Nanobody design against a bacterial radical SAM protein

The target is a bacterial radical SAM protein, possibly a single domain of it. Its site comprises one helical stretch and the end of a second helix running into a loop. The binder is a 113-residue nanobody, numbered sequentially along its chain rather than by an antibody scheme. Every structure and binding outcome described here is a computational prediction, not a measurement.

Target sequence: MAMIVDEQKLHTIIARPEPLPEPGTLSRAGKVFFVGGNLPVHETLETMFESFSMESTDLFHLSFGTHDDFFRGEEMARQIKKNFNVRLMGKIPYPAPAHTIERAYAAGVDMLDISAADMDSASPDERRSVRQDFRDSLAAAVRLLPRWSTASTLVLGAEPPATVMNDIDILLNAGVVPLVTLTTSASPYRSGDVAAVFAHLGSGWERHHATMKPFLPLISLTTPLVLAEKAGRLQSVINRIHDRHLLATSDLRRHLRVVPAKDSLDSAGL

Starting nanobody: DVQLVESGGGLVQPGGSLRLSCAASESISNVKILAWYRQGPGEQRELVAVISRSGLTAYADSVKGRFTISRDNAKNMVYLLMSNLRPEDTAVYYCNRKDGTPWGQGTQVTVSS

Computed backbone of the complex, before any changes:
């Protein structure tokens, strides 16, 4: 599945870099339902089910949060898989031991992203130590989970482009799906640097025959990459429709908070 | 492909109640979302109510507080209890998996005034 950088999406994403939602939130963007694992399980499920029945969703993204939140995230995962016929991606923001990874998978997580939270204030020595712990955790996940079901998100802007491209190669060689997002703290970006990183990412997925279909809802939302096979015929129509949707989604995500302010505040456990 | 057969429709007066039934040819225990739809004269089919495997429910705004969906996995049945019926509830009602095919014959509900 070949993907290439779309210039219009590139400029949109650089202009408004958006972090993924925090663990305490319930929100939607594009075809992704973002669910905080520390939310009240039953009340959150009711809200998600009502919203899901009204709009299509291709992926649930469950943020497990801290170590203390994990048991609630497990129950949220089990209930999501019991009640929805949609893939579930989990995010663990710390180096997880093998038993935690096994529990997430047993709870119904189809893909698992293991990657650091914000490390902007860490020293270089601390970053190196954390990086090694994450690599050990990712190696455990690759052994325990199906091929190409382990992901790790790299943050461009927190590290320079050359470092991110090198880390993409390291992750792919280890059987881990690299994902890339932009930090808001490093704006403005040079479009050439960002384009080079995403071109490297897309070509890396292709060279390694990584299974990218499960990640497409998130990739479509957070990156300038588009499917190459659709570029020739539908590129202008899809890009204009997608750019208008991305702009609305980007504006919505910039203002996203716990589920639409009025109707879901009571059910989202606020 | 699970066959779903609707029944229980009929003629009722405004304000009345009616219980629709939906019998499945195979187990529905593993069907994650079951739904009732309706199609009025000259209208497109619309979603009325949904129920998840664990009993979560959602309803169209036009029927909230008046209709109740339920499922009985042991009997392979889905129900729609309709209360305080109005003439605008007149339609053919269908049971299916959410976004599923094929459709059954449906059951006619007519609310006369």
């Amino acid at each position: 599945m070949a993907m290439i950088v779309d210039e219009q999406k590139l400029h949109t994403i650089i202009a408004r870099p958006e972090p993924l939602p925090e663990p305490g939130t319930l929100s939607r963007a594009g075809k992704v339902f973002f669910v905080g694992g520390n939310l009240p399980v039953h009340e959150t499920l009711e809200t998600m089910f009502e919203s899901f029945s009204m709009e299509s969703t291709d992926l649930f993204h469950l943020s497990f949060g801290t170590h203390d939140d994990f048991f609630r995230g497990e129950e949220m995962a089990r209930q999501i898989k019991k009640n929805f016929n949609v893939r579930l991606m989990g995010k663990i923001p710390y180096p997880a031991p093998a038993h935690t990874i096994e529990r997430a998978y047993a709870a119904g997580v189809d893909m698992l992203d293991i990657s650091a939270a914000d490390m902007d204030s860490a020293s270089p020595d601390e970053r190196r130590s954390v990086r090694q712990d994450f690599r050990d955790s990712l190696a455990a996940a690759v052994r325990l989970l199906p091929r190409w079901s382990t992901a790790s998100t790299l943050v461009l802007g927190a590290e320079p482009p050359a470092t991110v491209m090198n880390d993409i190669d390291i992750l792919l060689n280890a059987g881990v799906v690299p994902l890339v997002t932009l930090t808001t703290s490093a704006s403005p970006y040079r479009s050439g640097d960002v384009a080079a990183v995403f071109a490297h990412l897309g070509s890396g997925w292709e060279r390694h025959h990584a299974t990218m279909k499960p990640f497409l809802p998130l990739i479509s939302l957070t990156t300038p990459l588009v499917l190459a096979e659709k570029a020739g015929r539908l590129q202008s129509v899809i890009n204009r429709i997608h750019d208008r949707h991305l702009l609305a989604t980007s504006d919505l995500r910039r203002h996203l908070r716990v589920v639409p302010a009025k109707d879901s505040l009571d059910s989202a456990g606020l | 492909d699970v066959q779903l057969v609707e029944s229980g429709g009929g003629l009722v007066q405004p304000g009345g109640s009616l219980r629709l039934s939906c019998a499945a040819s195979e187990s529905i225990s593993n069907v994650k979302i079951l739904a009732w739809y309706r199609q009025g004269p000259g209208e497109q089919r619309e979603l009325v109510a949904v129920i998840s495997r664990s009993g979560l429910t959602a309803y169209a705004d036009s029927v909230k507080g008046r209709f109740t969906i339920s499922r009985d996995n042991a009997k392979n049945m889905v129900y729609l209890l309709m209360s305080n019926l109005r003439p605008e509830d007149t339609a053919v009602y269908y049971c299916n998996r959410k976004d599923g095919t094929p459709w059954g014959q449906g059951t006619q509900v007519t609310v006369s005034s």

On the target, the first helix presents His42, Leu45, Glu46, Phe49, Glu50, Phe52, Ser53 and Met54. The second presents Gln79, Lys81, Lys82 and Asn83, with Phe84 and Asn85 in the loop. The nanobody initially meets this surface mostly through CDR1 and CDR2. Each step modifies the best design so far, called the incumbent, and is compared with it.

The first step replaces Arg53 in CDR2 with Ala. Relative to the incumbent, the predicted interaction is neither stronger nor weaker. The arginine lies against target Lys82, whereas alanine only grazes Lys82 and Asn83. The pose shifts, and binder Lys32 loses its packing on target Phe84. The long side chain seems dispensable in this design, but removing it gains nothing, so Arg53 stays.

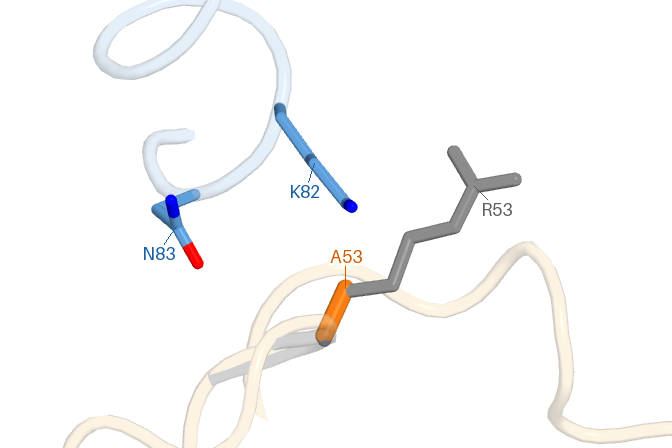
Arg53 to Ala near target Lys82 and Asn83, with the old side chain gray, the new one orange and target residues blue. The close-ups each come from a single predicted structure, whose polar contacts are dashed; the description keeps to bonds found in a majority of the models.

Next comes Val50 to Ala, also in CDR2. Following this replacement, the nanobody is predicted to bind far more tightly. Both side chains rest on target Phe49. Elsewhere, Lys98 in CDR3 gains contact with target Phe52, while binder Lys32 gives up packing on Phe84. A plausible inference is that the branched valine crowds the aromatic ring and a lone methyl lets the surfaces settle together. The Ala50 design becomes the incumbent.

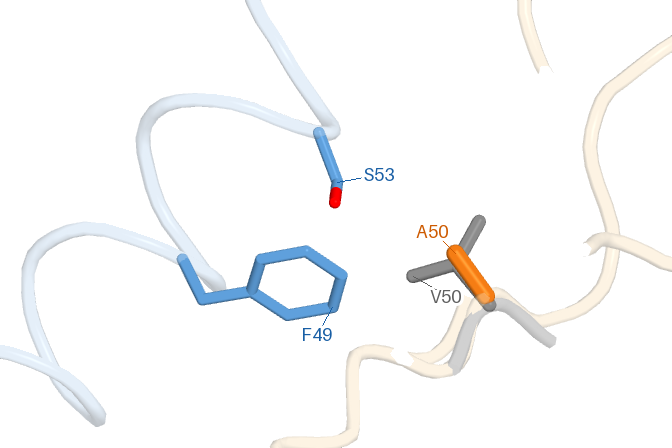
Val50 to Ala, with target Phe49 and Ser53.

Ile51 to Phe, one position along, likely disfavors complex formation according to the prediction. Neither residue does more than brush target Phe49, so the ring adds no useful contact, and the backbone hydrogen bond that binder Arg53 makes to target Asn83 in the incumbent disappears. The extra bulk may disturb the shape of CDR2. Ile51 is retained.

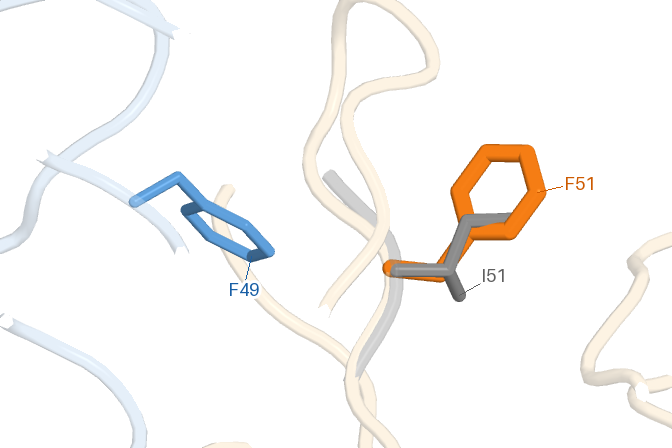
Ile51 to Phe beside target Phe49.

The following step combines Lys32 to Arg and Ile33 to Pro in CDR1 with Ser54 to Asn in CDR2. Once these are introduced, the modelled interaction weakens. Lys32 hydrogen bonds to the target backbone at Lys81 and Phe84 and lies against Lys82 and Asn85, but arginine merely skims Asn85. Proline keeps isoleucine's contact with target Phe49 and loses Phe52. Asn54 lacks serine's hydrogen bonds to target Asn83, and the Arg53 backbone bond also goes as the pose shifts. The polar anchoring suffers broadly, though no single replacement can be blamed, and none is kept.

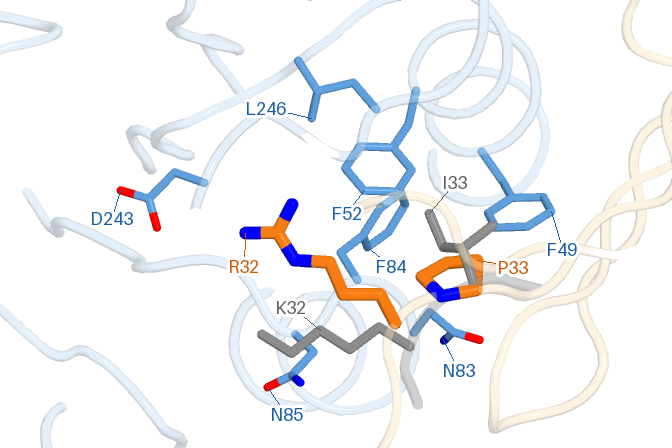
Ile33 to Pro and Lys32 to Arg, with target residues including Phe49, Phe52, Asn83, Phe84 and Asn85, the old binder overlaid on the new pose.

Leu56 in CDR2 is then changed to Phe. Relative to the incumbent, this makes the predicted interaction stronger. Leucine sits against target Leu45, Glu46, Phe49 and Asn83; phenylalanine preserves all of these and reaches His42 as well. The broad ring probably covers more of this partly hydrophobic helix face. Phe56 joins Ala50 in the new incumbent.

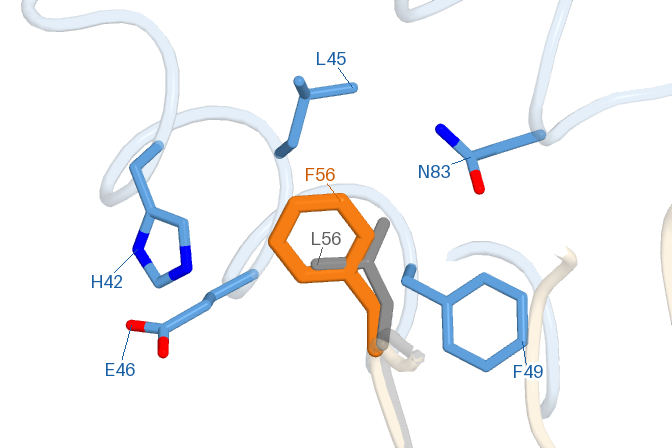
Leu56 to Phe among target His42, Leu45, Glu46, Phe49 and Asn83.

The next replacement is Ala58 to Tyr, at the end of CDR2. With it, the nanobody is expected to bind far less tightly. Alanine nestles against target Phe49 and Glu50, while the tyrosine variant yields no reliable pose from which to read contacts. The likely explanation is too little room for a large ring so close to the helix. Ala58 remains.

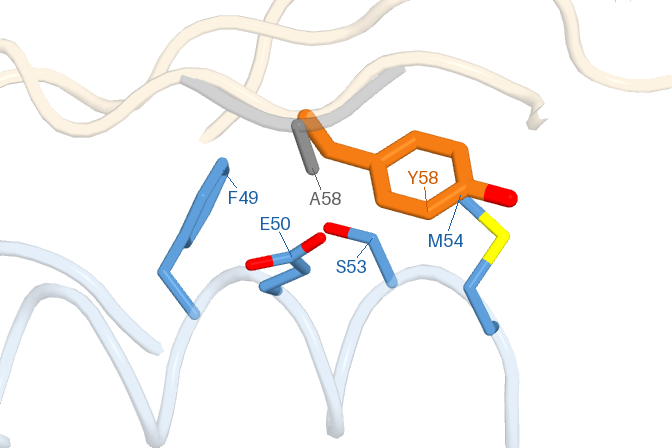
Ala58 to Tyr, overlaid on the earlier pose with target Phe49, Glu50, Ser53 and Met54.

Ser54 to Ala, tried alone, is predicted to disfavor complex formation. In the incumbent, the serine hydroxyl hydrogen bonds to target Gln79 and Asn83. Alanine keeps only the backbone bond to Asn83. Because the two residues differ by just that hydroxyl, its bonds to the target's amide side chains appear to matter. The serine is kept.

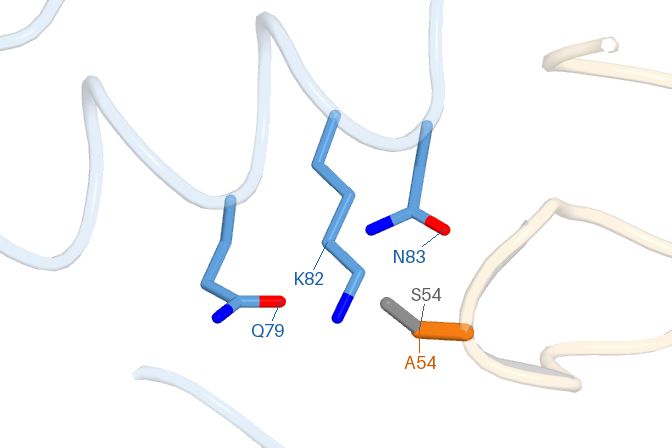
Ser54 to Ala near target Gln79, Lys82 and Asn83.

Another step brings together Ala50 to Val, Arg53 to Ser and Phe56 to Leu. Once they are in place, the computed interaction weakens greatly. Val50 still touches target Phe49, but Leu56 falls short of His42. Ser53 trades arginine's packing on target Lys82 and backbone bond to Asn83 for a hydrogen bond to the Lys82 backbone. The pose moves, and binder Lys32 comes away from Lys82. Reversing both earlier gains could account for the decline, so the serine's own effect is unknown. The incumbent stands.

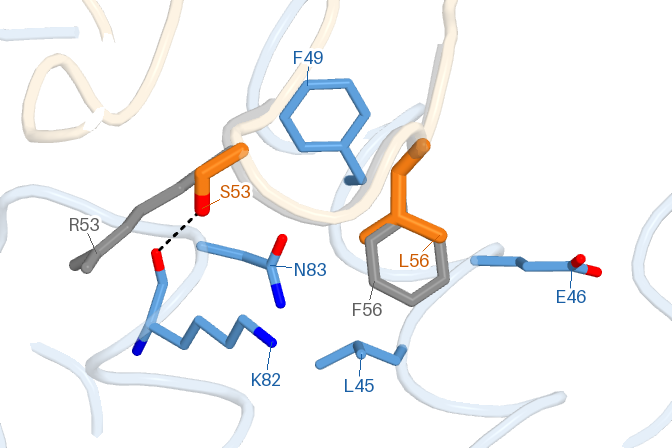
Phe56 to Leu and Arg53 to Ser, with target Leu45, Glu46, Phe49, Lys82 and Asn83.

Arg53 to Asn, Phe56 to Leu and Ala58 to Asn follow as a group. Relative to the incumbent, they make the predicted interaction much weaker. Asn53 makes only glancing contact with target Lys82 and Asn83, and Leu56 loses both His42 and Leu45. Asn58 retains alanine's contacts and adds hydrogen bonds to the target's Glu50 backbone and Ser53, which binder Lys98 now touches too. These additions evidently do not offset the losses, although the replacements cannot be judged separately. All are dropped.

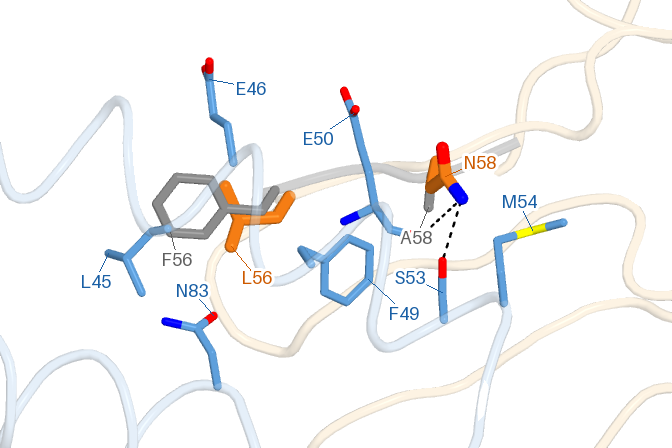
Phe56 to Leu and Ala58 to Asn, with target residues including Leu45, Phe49, Glu50 and Ser53.

Back in CDR1, Ile33 becomes Leu. Following this replacement, the nanobody is predicted to bind less tightly. Both isomers lie against target Phe49 and Phe52, so the contacts do not explain the difference. Ile33 stays in the incumbent.

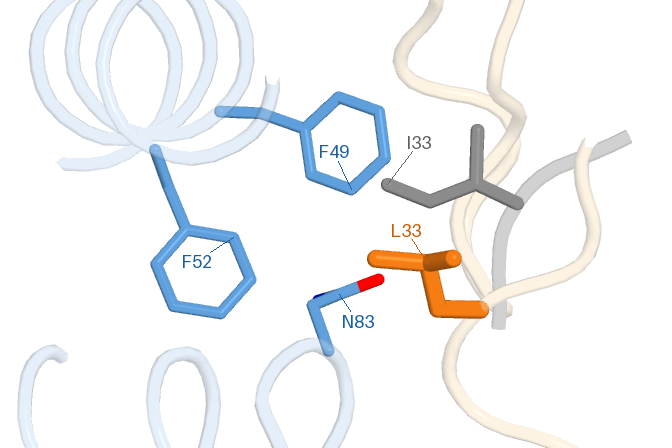
Ile33 to Leu beside target Phe49, Phe52 and Asn83.

The combination of Lys32 to Ala, Ile51 to Leu and Ser52 to Asp likely disfavors complex formation, and by a large predicted margin. No dependable pose emerges. In the incumbent, Lys32 bonds to the backbone of target Lys81, Ile51 hardly meets the target, and Ser52 sits against Phe49 and Asn83, hydrogen bonding to the latter. Removing the lysine anchor or burying a charge beside Phe49 could each be costly, but this step cannot distinguish them. The variant is set aside.

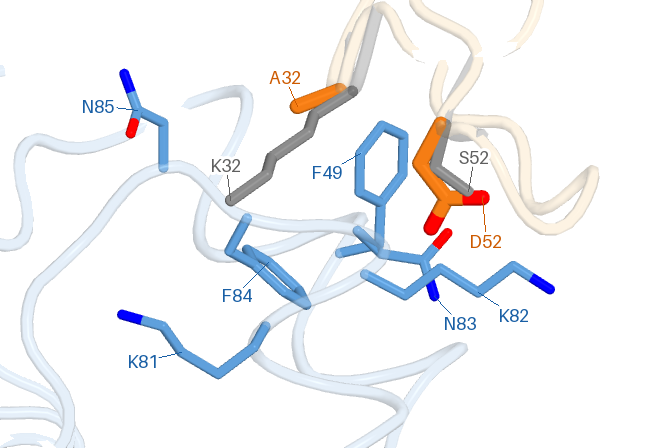
Lys32 to Ala and Ser52 to Asp, overlaid on the earlier pose with target Phe49 and Lys81 through Asn85.

Ile33 to Gln is tried next. Once it is introduced, the modelled interaction persists essentially unaltered. Glutamine keeps contact with target Phe49, gives up Phe52 and forms a hydrogen bond to the backbone of Asn83. The polar gain may roughly balance the hydrophobic loss. The incumbent is unchanged.

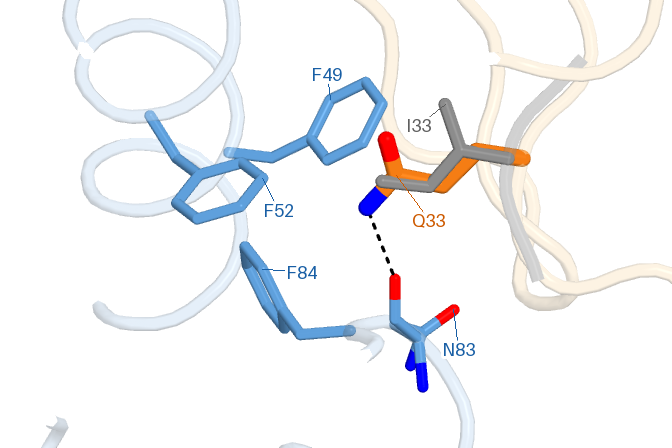
Ile33 to Gln, with target Phe49, Phe52, Asn83 and Phe84.

A further step makes Arg53 to Leu, Ser54 to Met and Phe56 to Leu. Relative to the incumbent, the predicted interaction is far weaker. Leu53 scarcely reaches target Lys82 and Asn83 and lacks the backbone bond. Met54 leans on Asn83 without any of serine's hydrogen bonds, and Leu56 loses His42 and Asn83. This agrees with the single replacements at 54 and 56 and suggests that hydrophobic bulk is a poor substitute for hydrogen bonding around Asn83. Nothing is carried forward.

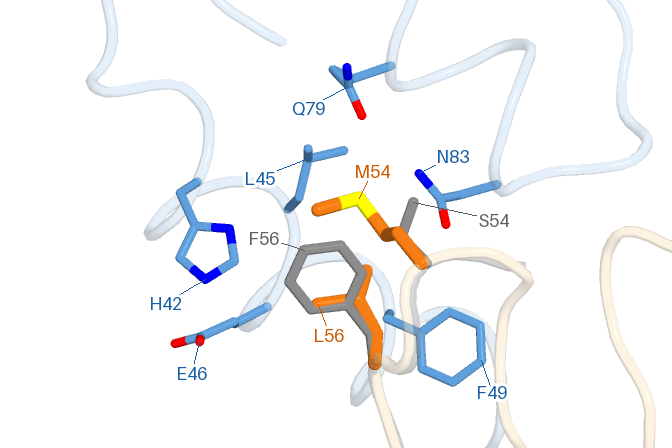
Phe56 to Leu and Ser54 to Met, with target His42, Leu45, Glu46, Phe49, Gln79 and Asn83.

Ile33 to Gln is then combined with Ile51 to Leu and, also in CDR2, Gly55 to Asp. Following these replacements, the nanobody is predicted to bind more tightly. Gln33 again exchanges contact with target Phe52 for a bond to the Asn83 backbone. Leu51, like isoleucine, only brushes Phe49, and position 55 has no consistent target contact either way. Since Gln33 alone is neutral, the gain seems to require at least one of the other two, perhaps through loop shape, but the contacts do not show how. This variant becomes the incumbent.

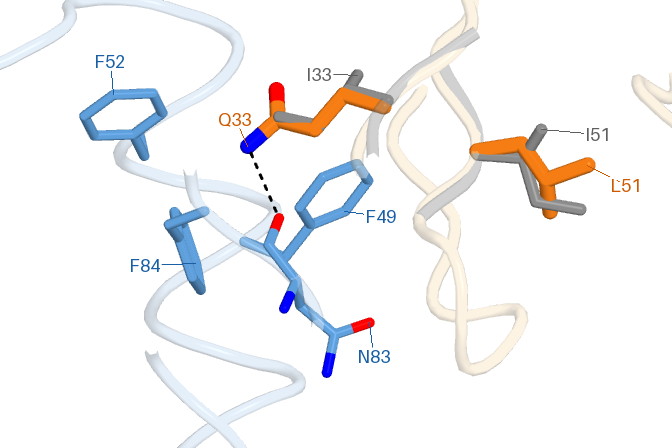
Ile33 to Gln and Ile51 to Leu, with target Phe49, Phe52, Asn83 and Phe84.

That design is the best overall, carrying Gln33, Ala50, Leu51, Asp55 and Phe56. It is predicted to bind far better than the starting nanobody, with a confidently modelled interface.

Final nanobody: DVQLVESGGGLVQPGGSLRLSCAASESISNVKQLAWYRQGPGEQRELVAALSRSDFTAYADSVKGRFTISRDNAKNMVYLLMSNLRPEDTAVYYCNRKDGTPWGQGTQVTVSS

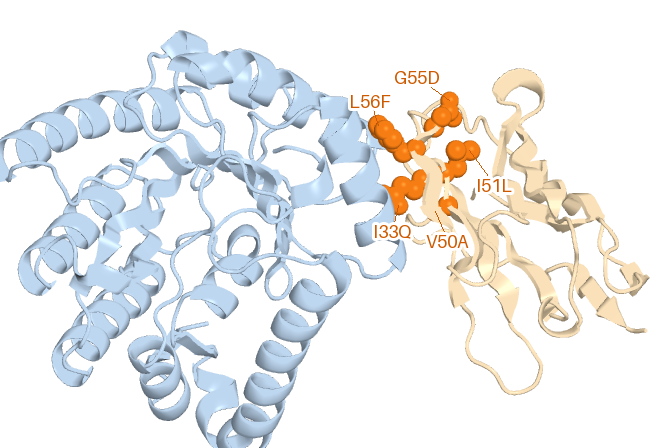
The final complex, with the target pale blue, the binder pale orange and the side chains that differ from the start as orange spheres.

The predictions favor a binder organized around target Phe49 and Asn83. Against Phe49, they favor small side chains at binder positions 50 and 58, with an aromatic ring at 56 extending over target Leu45 and Glu46 to His42. Around Asn83, they favor hydrogen bonds from binder Ser52, Ser54 and the backbone at 53, with the Ser54 hydroxyl also reaching Gln79. Position 33 accommodates either isoleucine for packing or glutamine for hydrogen bonding. Binder Lys32 grips the target backbone at Lys81 and Phe84, and framework Lys64 forms a salt bridge with target Glu50, although neither is tested alone. The predictions argue against valine at 50, large rings at 51 or 58, leucine at 33 or 56, and loss of the hydroxyl at 54.